A site made of helices that mix exposed hydrocarbon with charged side chains poses a double problem: a binder has to cover the greasy surface while leaving the neighboring charges either in water or beside a suitable partner. The site considered here, on a DUF1525 domain-containing protein from a Gammaproteobacteria bacterium, was of this kind, and it also included a short loop. All structures and effects on binding described below were predicted by computer, and none was measured in a laboratory.

Target sequence: MSKVFRLVTVGVLLKLIAIESSASEYPELIEVFVNGSPPVIHHPSIEIHSYNVQNLGLTARTLSSQLSNLESVARRQATQRIEQDFESIKLALQAEIELHLLIDRYEIKTFPVSVVDEHLLIYGHIDIDSILTVWRQSSW

Starting design, an 86-residue minibinder: EEEEEEEEEELSKARSKRIKLLIAMPGLDGLYEVLEEEGEEEIKEAEDEEEKEELKEQLKEMKKAMKKMKKRLQKEVEEAAEEEEE

Structure prediction before any mutation:
């Protein structure tokens, strides 16, 4: 499984699964965007992804955190960090890129927001019951 | 007196932030290049023309996002430099 495919494709794969035309009791996908630690949300019939918007800029902060104030030492520290933790840092960057892409694609204006089935934006609600209530009112 | 210490501490924080961001930028550029190369390899390895076109579009969007992220980081460096100058 490609790392680029995993990072970017989570949203794309979900688009490709839009097959059912019949009225559904539940949406297929809910994506929640929060400034801070997102709540843990689970539902047996709905795929739910949660994003911490504070993760924007996280890779740069990770590479630059706790570096020496002496430039030459800091450069060696940053190089060692990348060499030692390359795969985890790359995965974090991929996740950050996906967050950027989702925010841009959905034209998200403020947080918190929930996006249902990649097209309905529900601002101010991140709990499952509120999200479903609004979704059902909108889906007729 | 206390006000002068807080002001000096804030200037020191701005200088430290600028230096650390400048050190981090080459590492991010390198990671961006790796992600672009991996995306290009996925496109070459795809067997289906429809899959190839989807992968090309995904790579194009990823490049746009990385360019925006780099511009944002460059702006943060410029803002930190301005704080050093007062």
């Amino acid at each position: 499984m490609s790392k680029v495919f995993r990072l970017v494709t989570v949203g794309v794969l979900l688009k490709l699964i839009a097959i059912e035309s019949s009225a559904s009791e539940y949406p297929e996908l809910i994506e929640v965007f929060v400034n801070g630690s997102p709540p843990v949300i689970h539902h047996p019939s709905i795929e739910i992804h949660s994003y911490n918007v504070q993760n924007l800029g996280l890779t740069a902060r990770t590479l630059s955190s706790q570096l020496s104030n002496l430039e030459s030492v800091a450069r060696r520290q940053a190089t060692q960090r990348i060499e030692q933790d390359f795969e985890s840092i790359k995965l974090a960057l991929q996740a950050e890129i996906e967050l950027h892409l989702l925010i841009d694609r959905y034209e998200i204006k403020t947080f918190p927001v929930s996006v249902v089935d990649e097209h309905l934006l529900i601002y101010g609600h991140i709990d499952i019951d509120s999200i479903l209530t609004v979704w059902r009112q909108s889906s007729w | 007196e206390e006000e002068e210490e807080e002001e000096e501490e804030e200037l020191s924080k701005a200088r430290s932030k600028r230096i650390k961001l400048l050190i981090a930028m080459p590492g991010l550029d390198g990671l961006y290049e790796v992600l672009e190369e991996e995306g290009e390899e996925e496109i070459k390895e795809a067997e289906d023309e429809e899959e190839k076109e989807e992968l090309k579009e995904q790579l194009k969007e990823m490049k746009k996002a990385m360019k925006k992220m780099k511009k944002r980081l460059q702006k943060e460096v410029e803002e930190a430099a301005e704080e050093e100058e007062e």

In the starting model, the binder's second helix laid L28 against target T59, A60 and L63, and set L31 and L35 along a target helix bearing F86, K90, L93 and Q94. Its third helix gathered M62, M66 and M69 around target I97. Binder E38 and K68 formed salt bridges with target K90 and D104, respectively. Each mutant was made from, and compared with, the best design so far, called the baseline.

The mutant L31K/M69F was predicted to bind far more weakly than the starting design. Binder L31 had rested against target F86, K90 and L93, and M69 against target E96, I97 and H100. The mutant could not be placed reliably, so its contacts were unknown. A lysine among hydrophobic groups and beside another lysine was a plausible liability, but so was a rigid ring in place of flexible methionine.

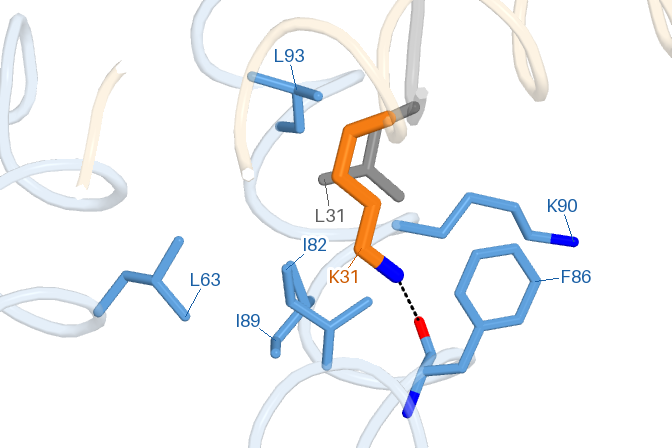
Binder substitution L31K near target F86, K90 and L93, with the old side chain in gray, the new one in orange and target residues in blue. Throughout, dashed lines are the polar contacts of just the one model drawn; the text counts only contacts that most of the models share.

Q58H/A65V was computed to be favorable and became the baseline. On the third helix, binder A65 had reached only target L101, whereas valine also met I97 and H100. Binder Q58 had lacked a stable partner, and histidine only grazed target E98, L101 and R105. Fuller hydrophobic packing by valine was the likelier explanation, although neither substitution was tested alone.

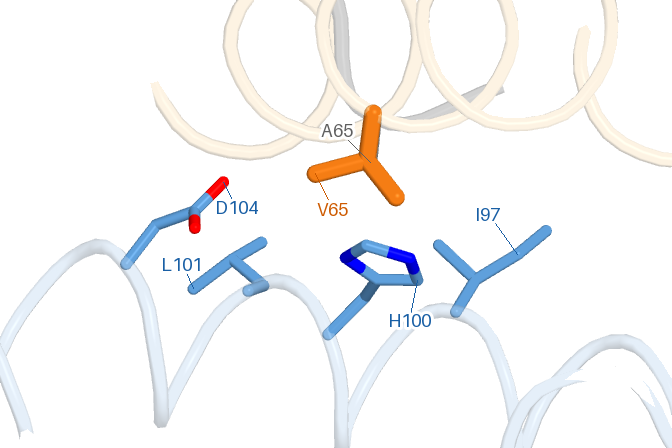
Binder substitution A65V with target I97, H100, L101 and D104.

With L21Q/L35A, predicted affinity was much lower. Both positions lay on the binder's second helix, where L21 had merely brushed target S64 but L35 had sat against target K90, L93 and Q94. No trustworthy model of the new complex emerged. Shortening leucine to alanine probably left part of that patch uncovered, though glutamine may have contributed as well.

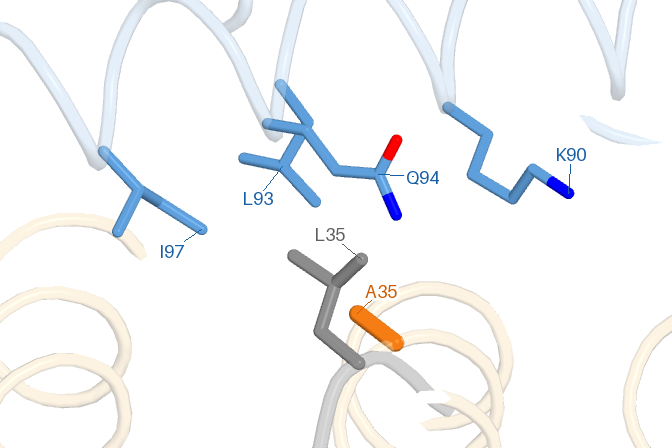
Binder substitution L35A beside target K90, L93, Q94 and I97.

L35E/V65L was expected to reduce affinity sharply. Binder E35 formed a hydrogen bond to target Q94 but gave up leucine's packing, and L65 kept target H100 and L101 while losing I97. Binder L31 also traded target K90 and L93 for I89. A carboxylate is costly to remove from water, and the hydrogen bond may not have repaid that cost. At position 65, a larger side chain had not produced broader contact.

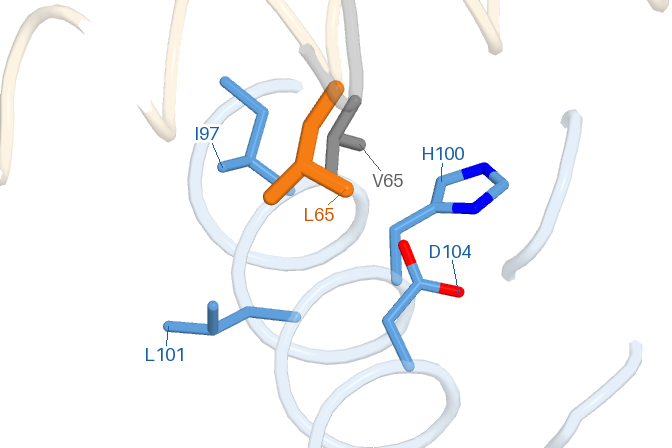
Binder substitution V65L facing target I97, H100, L101 and D104.

The pair L35V/E38I was predicted to be severely damaging. Binder V35 touched target L93 and I97 but no longer reached K90 or Q94. Binder I38 still lay against target K90 but could not replace glutamate's salt bridge. Farther along the helix, binder A24 lost target L63 and S64. The substitutions thus both removed interactions with the same target lysine, which may explain the size of the effect.

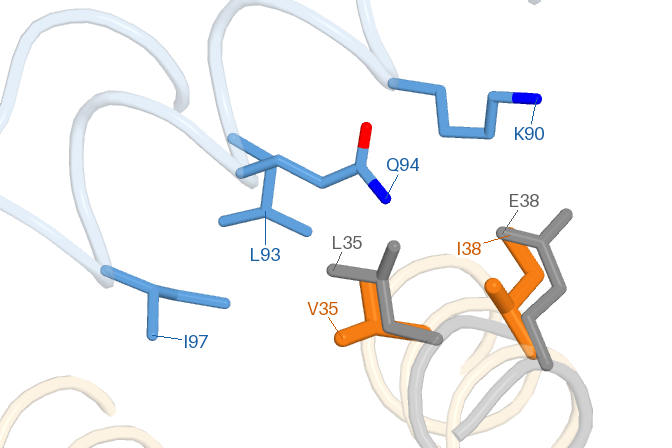
Binder substitutions L35V/E38I with target K90, L93, Q94 and I97.

P26D/E50L was predicted to bind far more tightly, and both substitutions joined Q58H/A65V in the baseline. Binder P26 had made no lasting contact, whereas aspartate formed a salt bridge with target R75. Position 50 had no regular target partner before or after. Elsewhere, binder E8 gained hydrogen bonds to target S72 and to the backbone of E71 and S72. The new charge pair offered the most direct explanation, and removing proline may also have steadied the second helix, but an indirect effect of L50 could not be excluded.

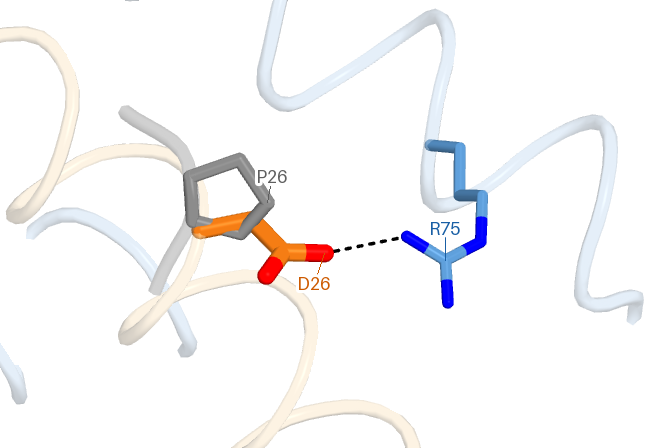
Binder substitution P26D next to target R75.

S16H/M62K left predicted affinity about the same, and the baseline was retained. Binder H16 leaned on target N69 where serine had made a hydrogen bond. Binder K62 kept methionine's contact with target I97, presumably because lysine carries a long hydrocarbon stem below its charge. The hydrogen bonds from binder E8 disappeared without an evident penalty, which suggested that they were not essential.

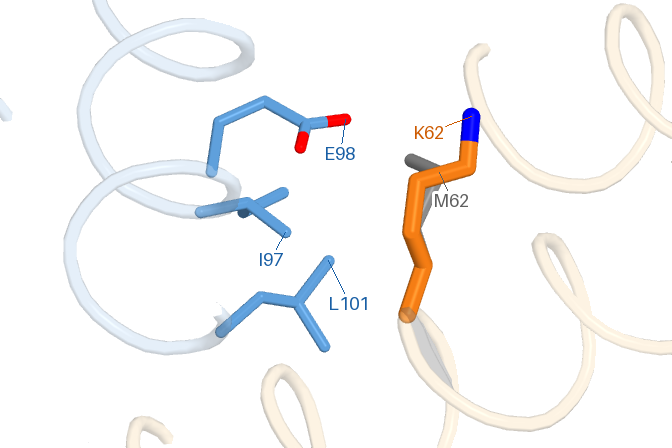
Binder substitution M62K near target I97, E98 and L101.

The combination L35E/R72K was computed to be unfavorable. Binder E35 again formed a hydrogen bond with target Q94 and lost K90 and L93. Binder R72 had only skimmed target H100, and lysine found no consistent partner. The E8 hydrogen bonds were also absent. Since R72K was a conservative change at a marginal contact, the result strengthened the inference that position 35 needed hydrocarbon more than a polar bond.

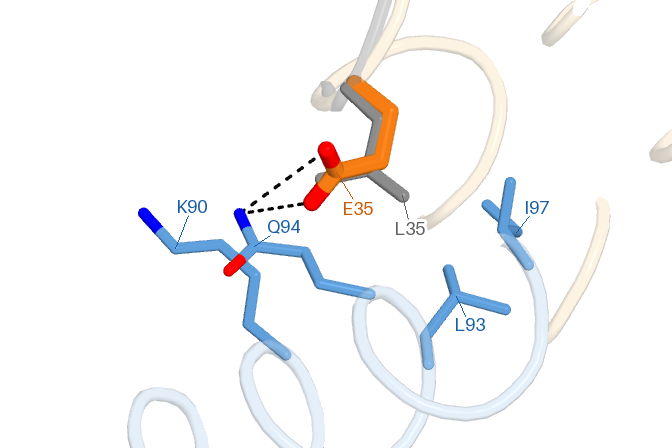
Binder substitution L35E with target K90, L93, Q94 and I97.

S16H/L35I was predicted to be tolerated, with no gain to carry forward. Binder H16 again replaced a hydrogen bond to target N69 with packing, and the E8 hydrogen bonds were lost. Binder I35 let go of target K90 but held L93 and Q94. Isoleucine matches leucine in size and hydrophobicity, so the patch appeared to accept different branching when those properties were preserved.

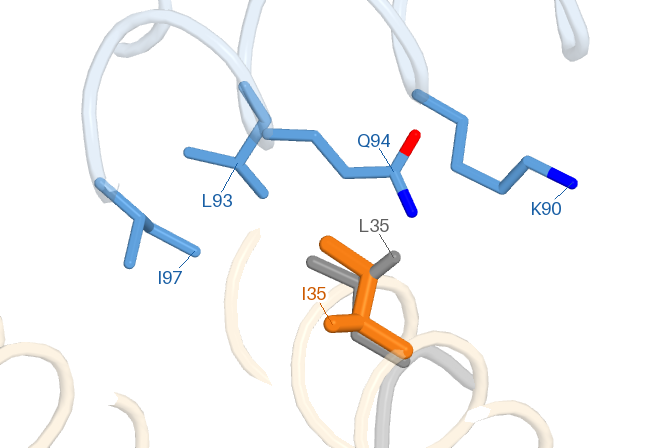
Binder substitution L35I alongside target K90, L93, Q94 and I97.

For L28I/E61L, the computed effect was roughly neutral, and the baseline stood. Binder I28 met the same target residues as leucine: T59, A60, L63 and L93. On the third helix, E61 had formed a salt bridge with target R105, while L61 made only glancing contact with target L101. That bridge may have been worth little, as exposed ion pairs often are. Alternatively, new packing of binder L31 on target K90 and of binder Y32 on target I97 may have offset its loss.

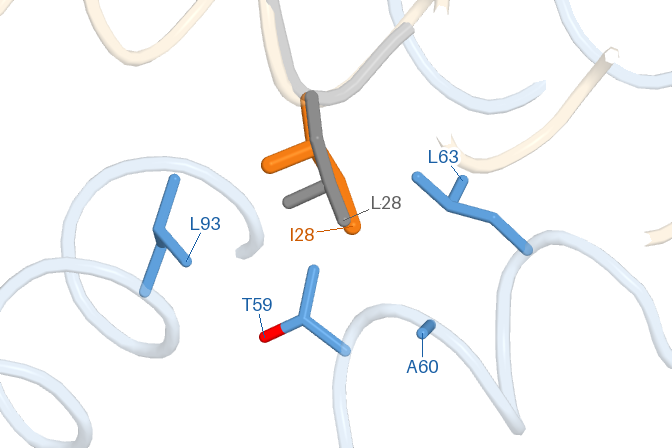
Binder substitution L28I among target T59, A60, L63 and L93.

Predicted affinity was lower for E2R/L35Y. Position 2, on the binder's first helix, had no persistent target contact in either form. Binder Y35 retained packing against target K90, L93 and Q94 and added hydrogen bonds to the backbone of K90 and Q94. The E8 hydrogen bonds were lost, but that had also happened in neutral mutants, so the contacts did not readily explain the decline. The bulky ring may have fitted less comfortably than leucine.

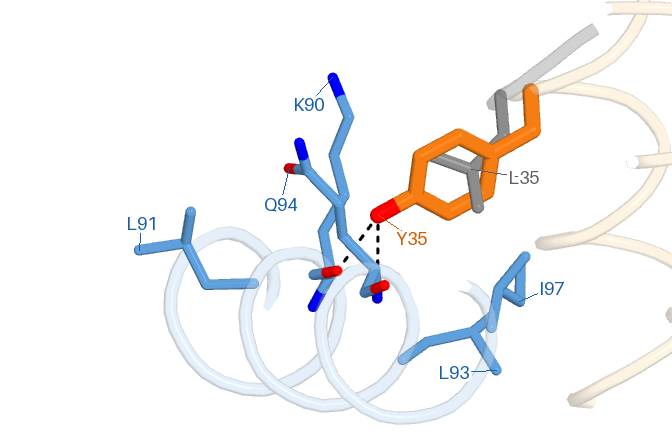
Binder substitution L35Y near target K90, L91, L93, Q94 and I97.

H58E/R72E was expected to make little difference to affinity and was not adopted. Binder position 58 exchanged faint contacts with target E98 and L101 for packing against target T9. Position 72 remained at the fringe of target H100 despite its reversed charge, and the E8 hydrogen bonds again dropped out. Both positions seemed permissive, as is common at the rim of an interface.

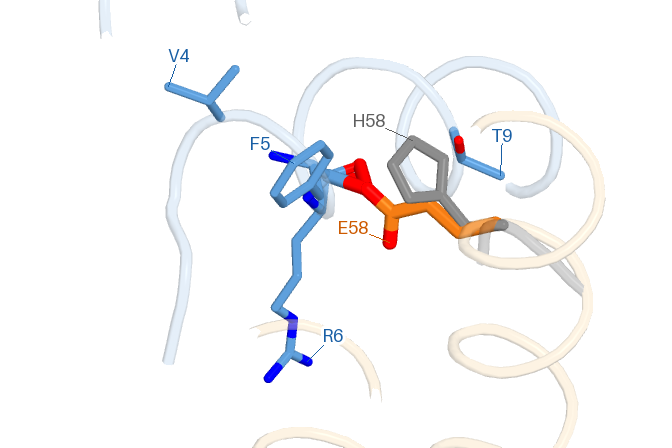
Binder substitution H58E, with the old binder superimposed on the new pose, near target V4, F5, R6 and T9.

The mutant D26Y/M69Y was predicted to bind more weakly. Binder Y26 lost the salt bridge to target R75 and found nothing in its place. Binder Y69 kept target E96 and H100, adding a hydrogen bond to the latter, but no longer covered I97. Binder E10 and L11 also lost interactions with target N69. The outcome fitted a useful role for aspartate at position 26, although replacing methionine could have been costly too.

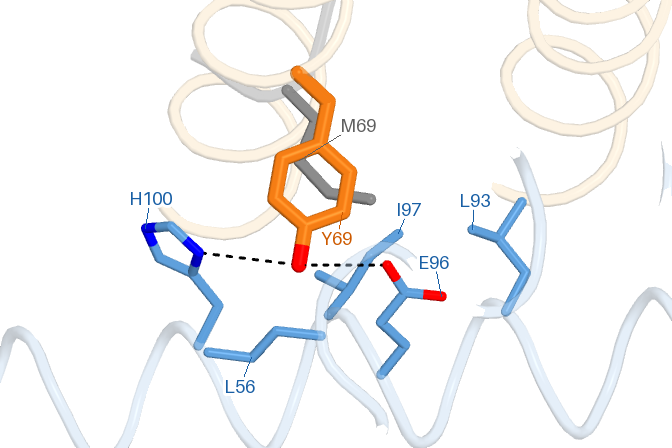
Binder substitution M69Y with target L93, E96, I97 and H100.

L11Y/K20L was predicted to be damaging. Binder L11, in a loop, had touched target N69 and E71 and shared a backbone-to-backbone hydrogen bond with N69, whereas tyrosine made no stable contact. Binder L20 still rested on target L67 but lacked the amino group with which lysine had bonded to N69 and the L67 backbone. Binder S16 lost its hydrogen bond to target N69 as well. Together the substitutions appeared to loosen the polar network around the target's loop.

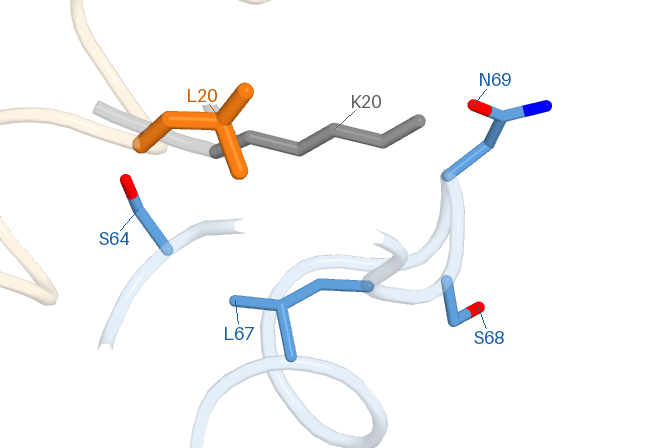
Binder substitution K20L beside target S64, L67, S68 and N69.

E38Y/L73W was computed to be strongly unfavorable. Binder Y38 stayed against target K90 without the salt bridge, W73 touched target A60 as leucine had, and the E8 hydrogen bonds were lost. As with E38I, removing the charge at position 38 coincided with a large predicted loss. Each case included another substitution, however, and here tryptophan may have been too bulky for its place.

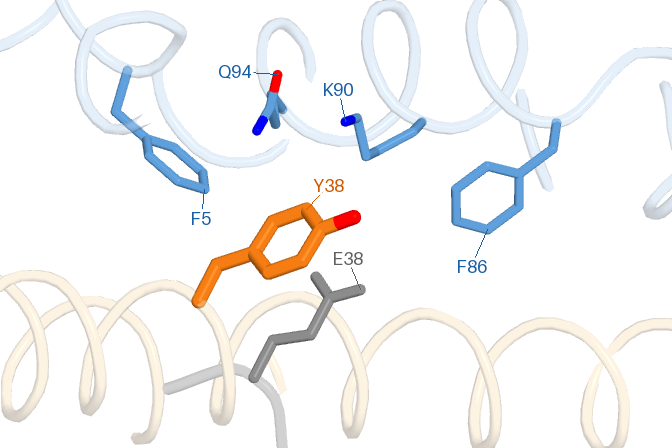
Binder substitution E38Y near target F5, F86, K90 and Q94.

I19H/L28V was expected to reduce affinity. Binder H19 preserved isoleucine's contact with target E71, but V28 kept only target L93 and lost T59, A60 and L63. The binder shifted on the target, and the E8 hydrogen bonds disappeared. Since isoleucine had maintained the contacts at position 28, valine was probably too short to span the two target helices, though histidine may have shared responsibility.

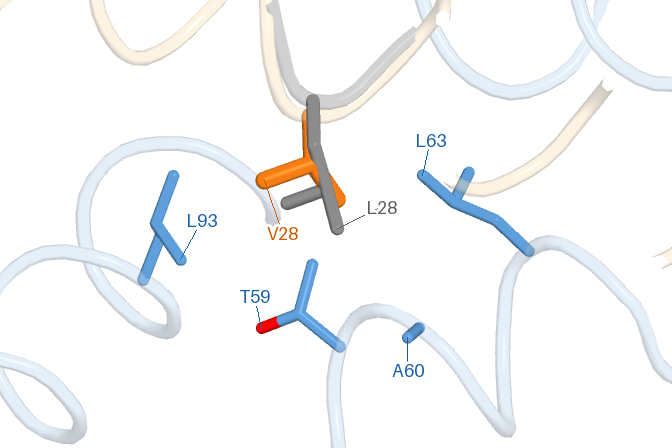
Binder substitution L28V with target T59, A60, L63 and L93.

The best design overall carried P26D/E50L/Q58H/A65V. It was predicted to bind far more tightly than the starting design, and its interface was modelled with confidence.

Final sequence: EEEEEEEEEELSKARSKRIKLLIAMDGLDGLYEVLEEEGEEEIKEAEDELEKEELKEHLKEMKKVMKKMKKRLQKEVEEAAEEEEE

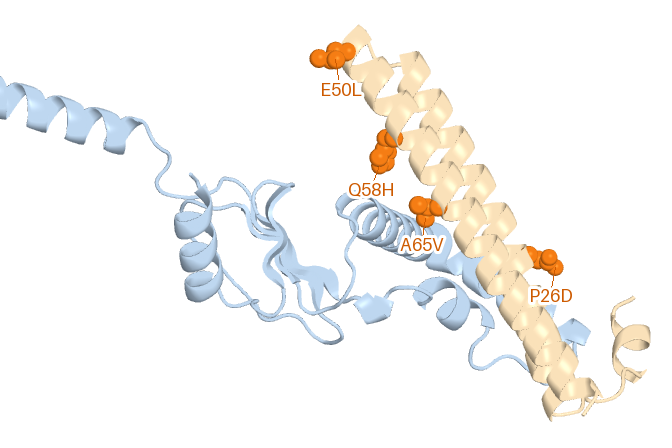
The whole final complex, with the target in pale blue, the binder in pale orange and the side chains that differ from the start as orange spheres.

Against this target, the predictions favored a hydrophobic center built from closely fitting side chains. Binder positions 28 and 35 did best with leucine or isoleucine, facing target T59, A60, L63 and L93 in the first case and L93 and Q94 in the second. The favored design also kept L31 against target F86 and L93, and placed V65 and M69 against the patch around target I97 and H100. Around this center, the predictions favored complementary polar groups: binder D26 opposite target R75, binder E38 opposite target K90, and binder K20 and the L11 backbone bonded to the target loop containing L67 and N69. Binder positions 16, 58, 61, 62 and 72 appeared more forgiving.

The predictions argued against shortening position 28 or 35, putting a charge at 31 or 35, placing aromatic rings at 35, 69 or 73, and giving up the acids at 26 and 38 or the hydrogen bonds to the loop. Because the substitutions came in pairs, each of these preferences remained an inference, with the broadest support for a leucine-sized aliphatic side chain at position 35.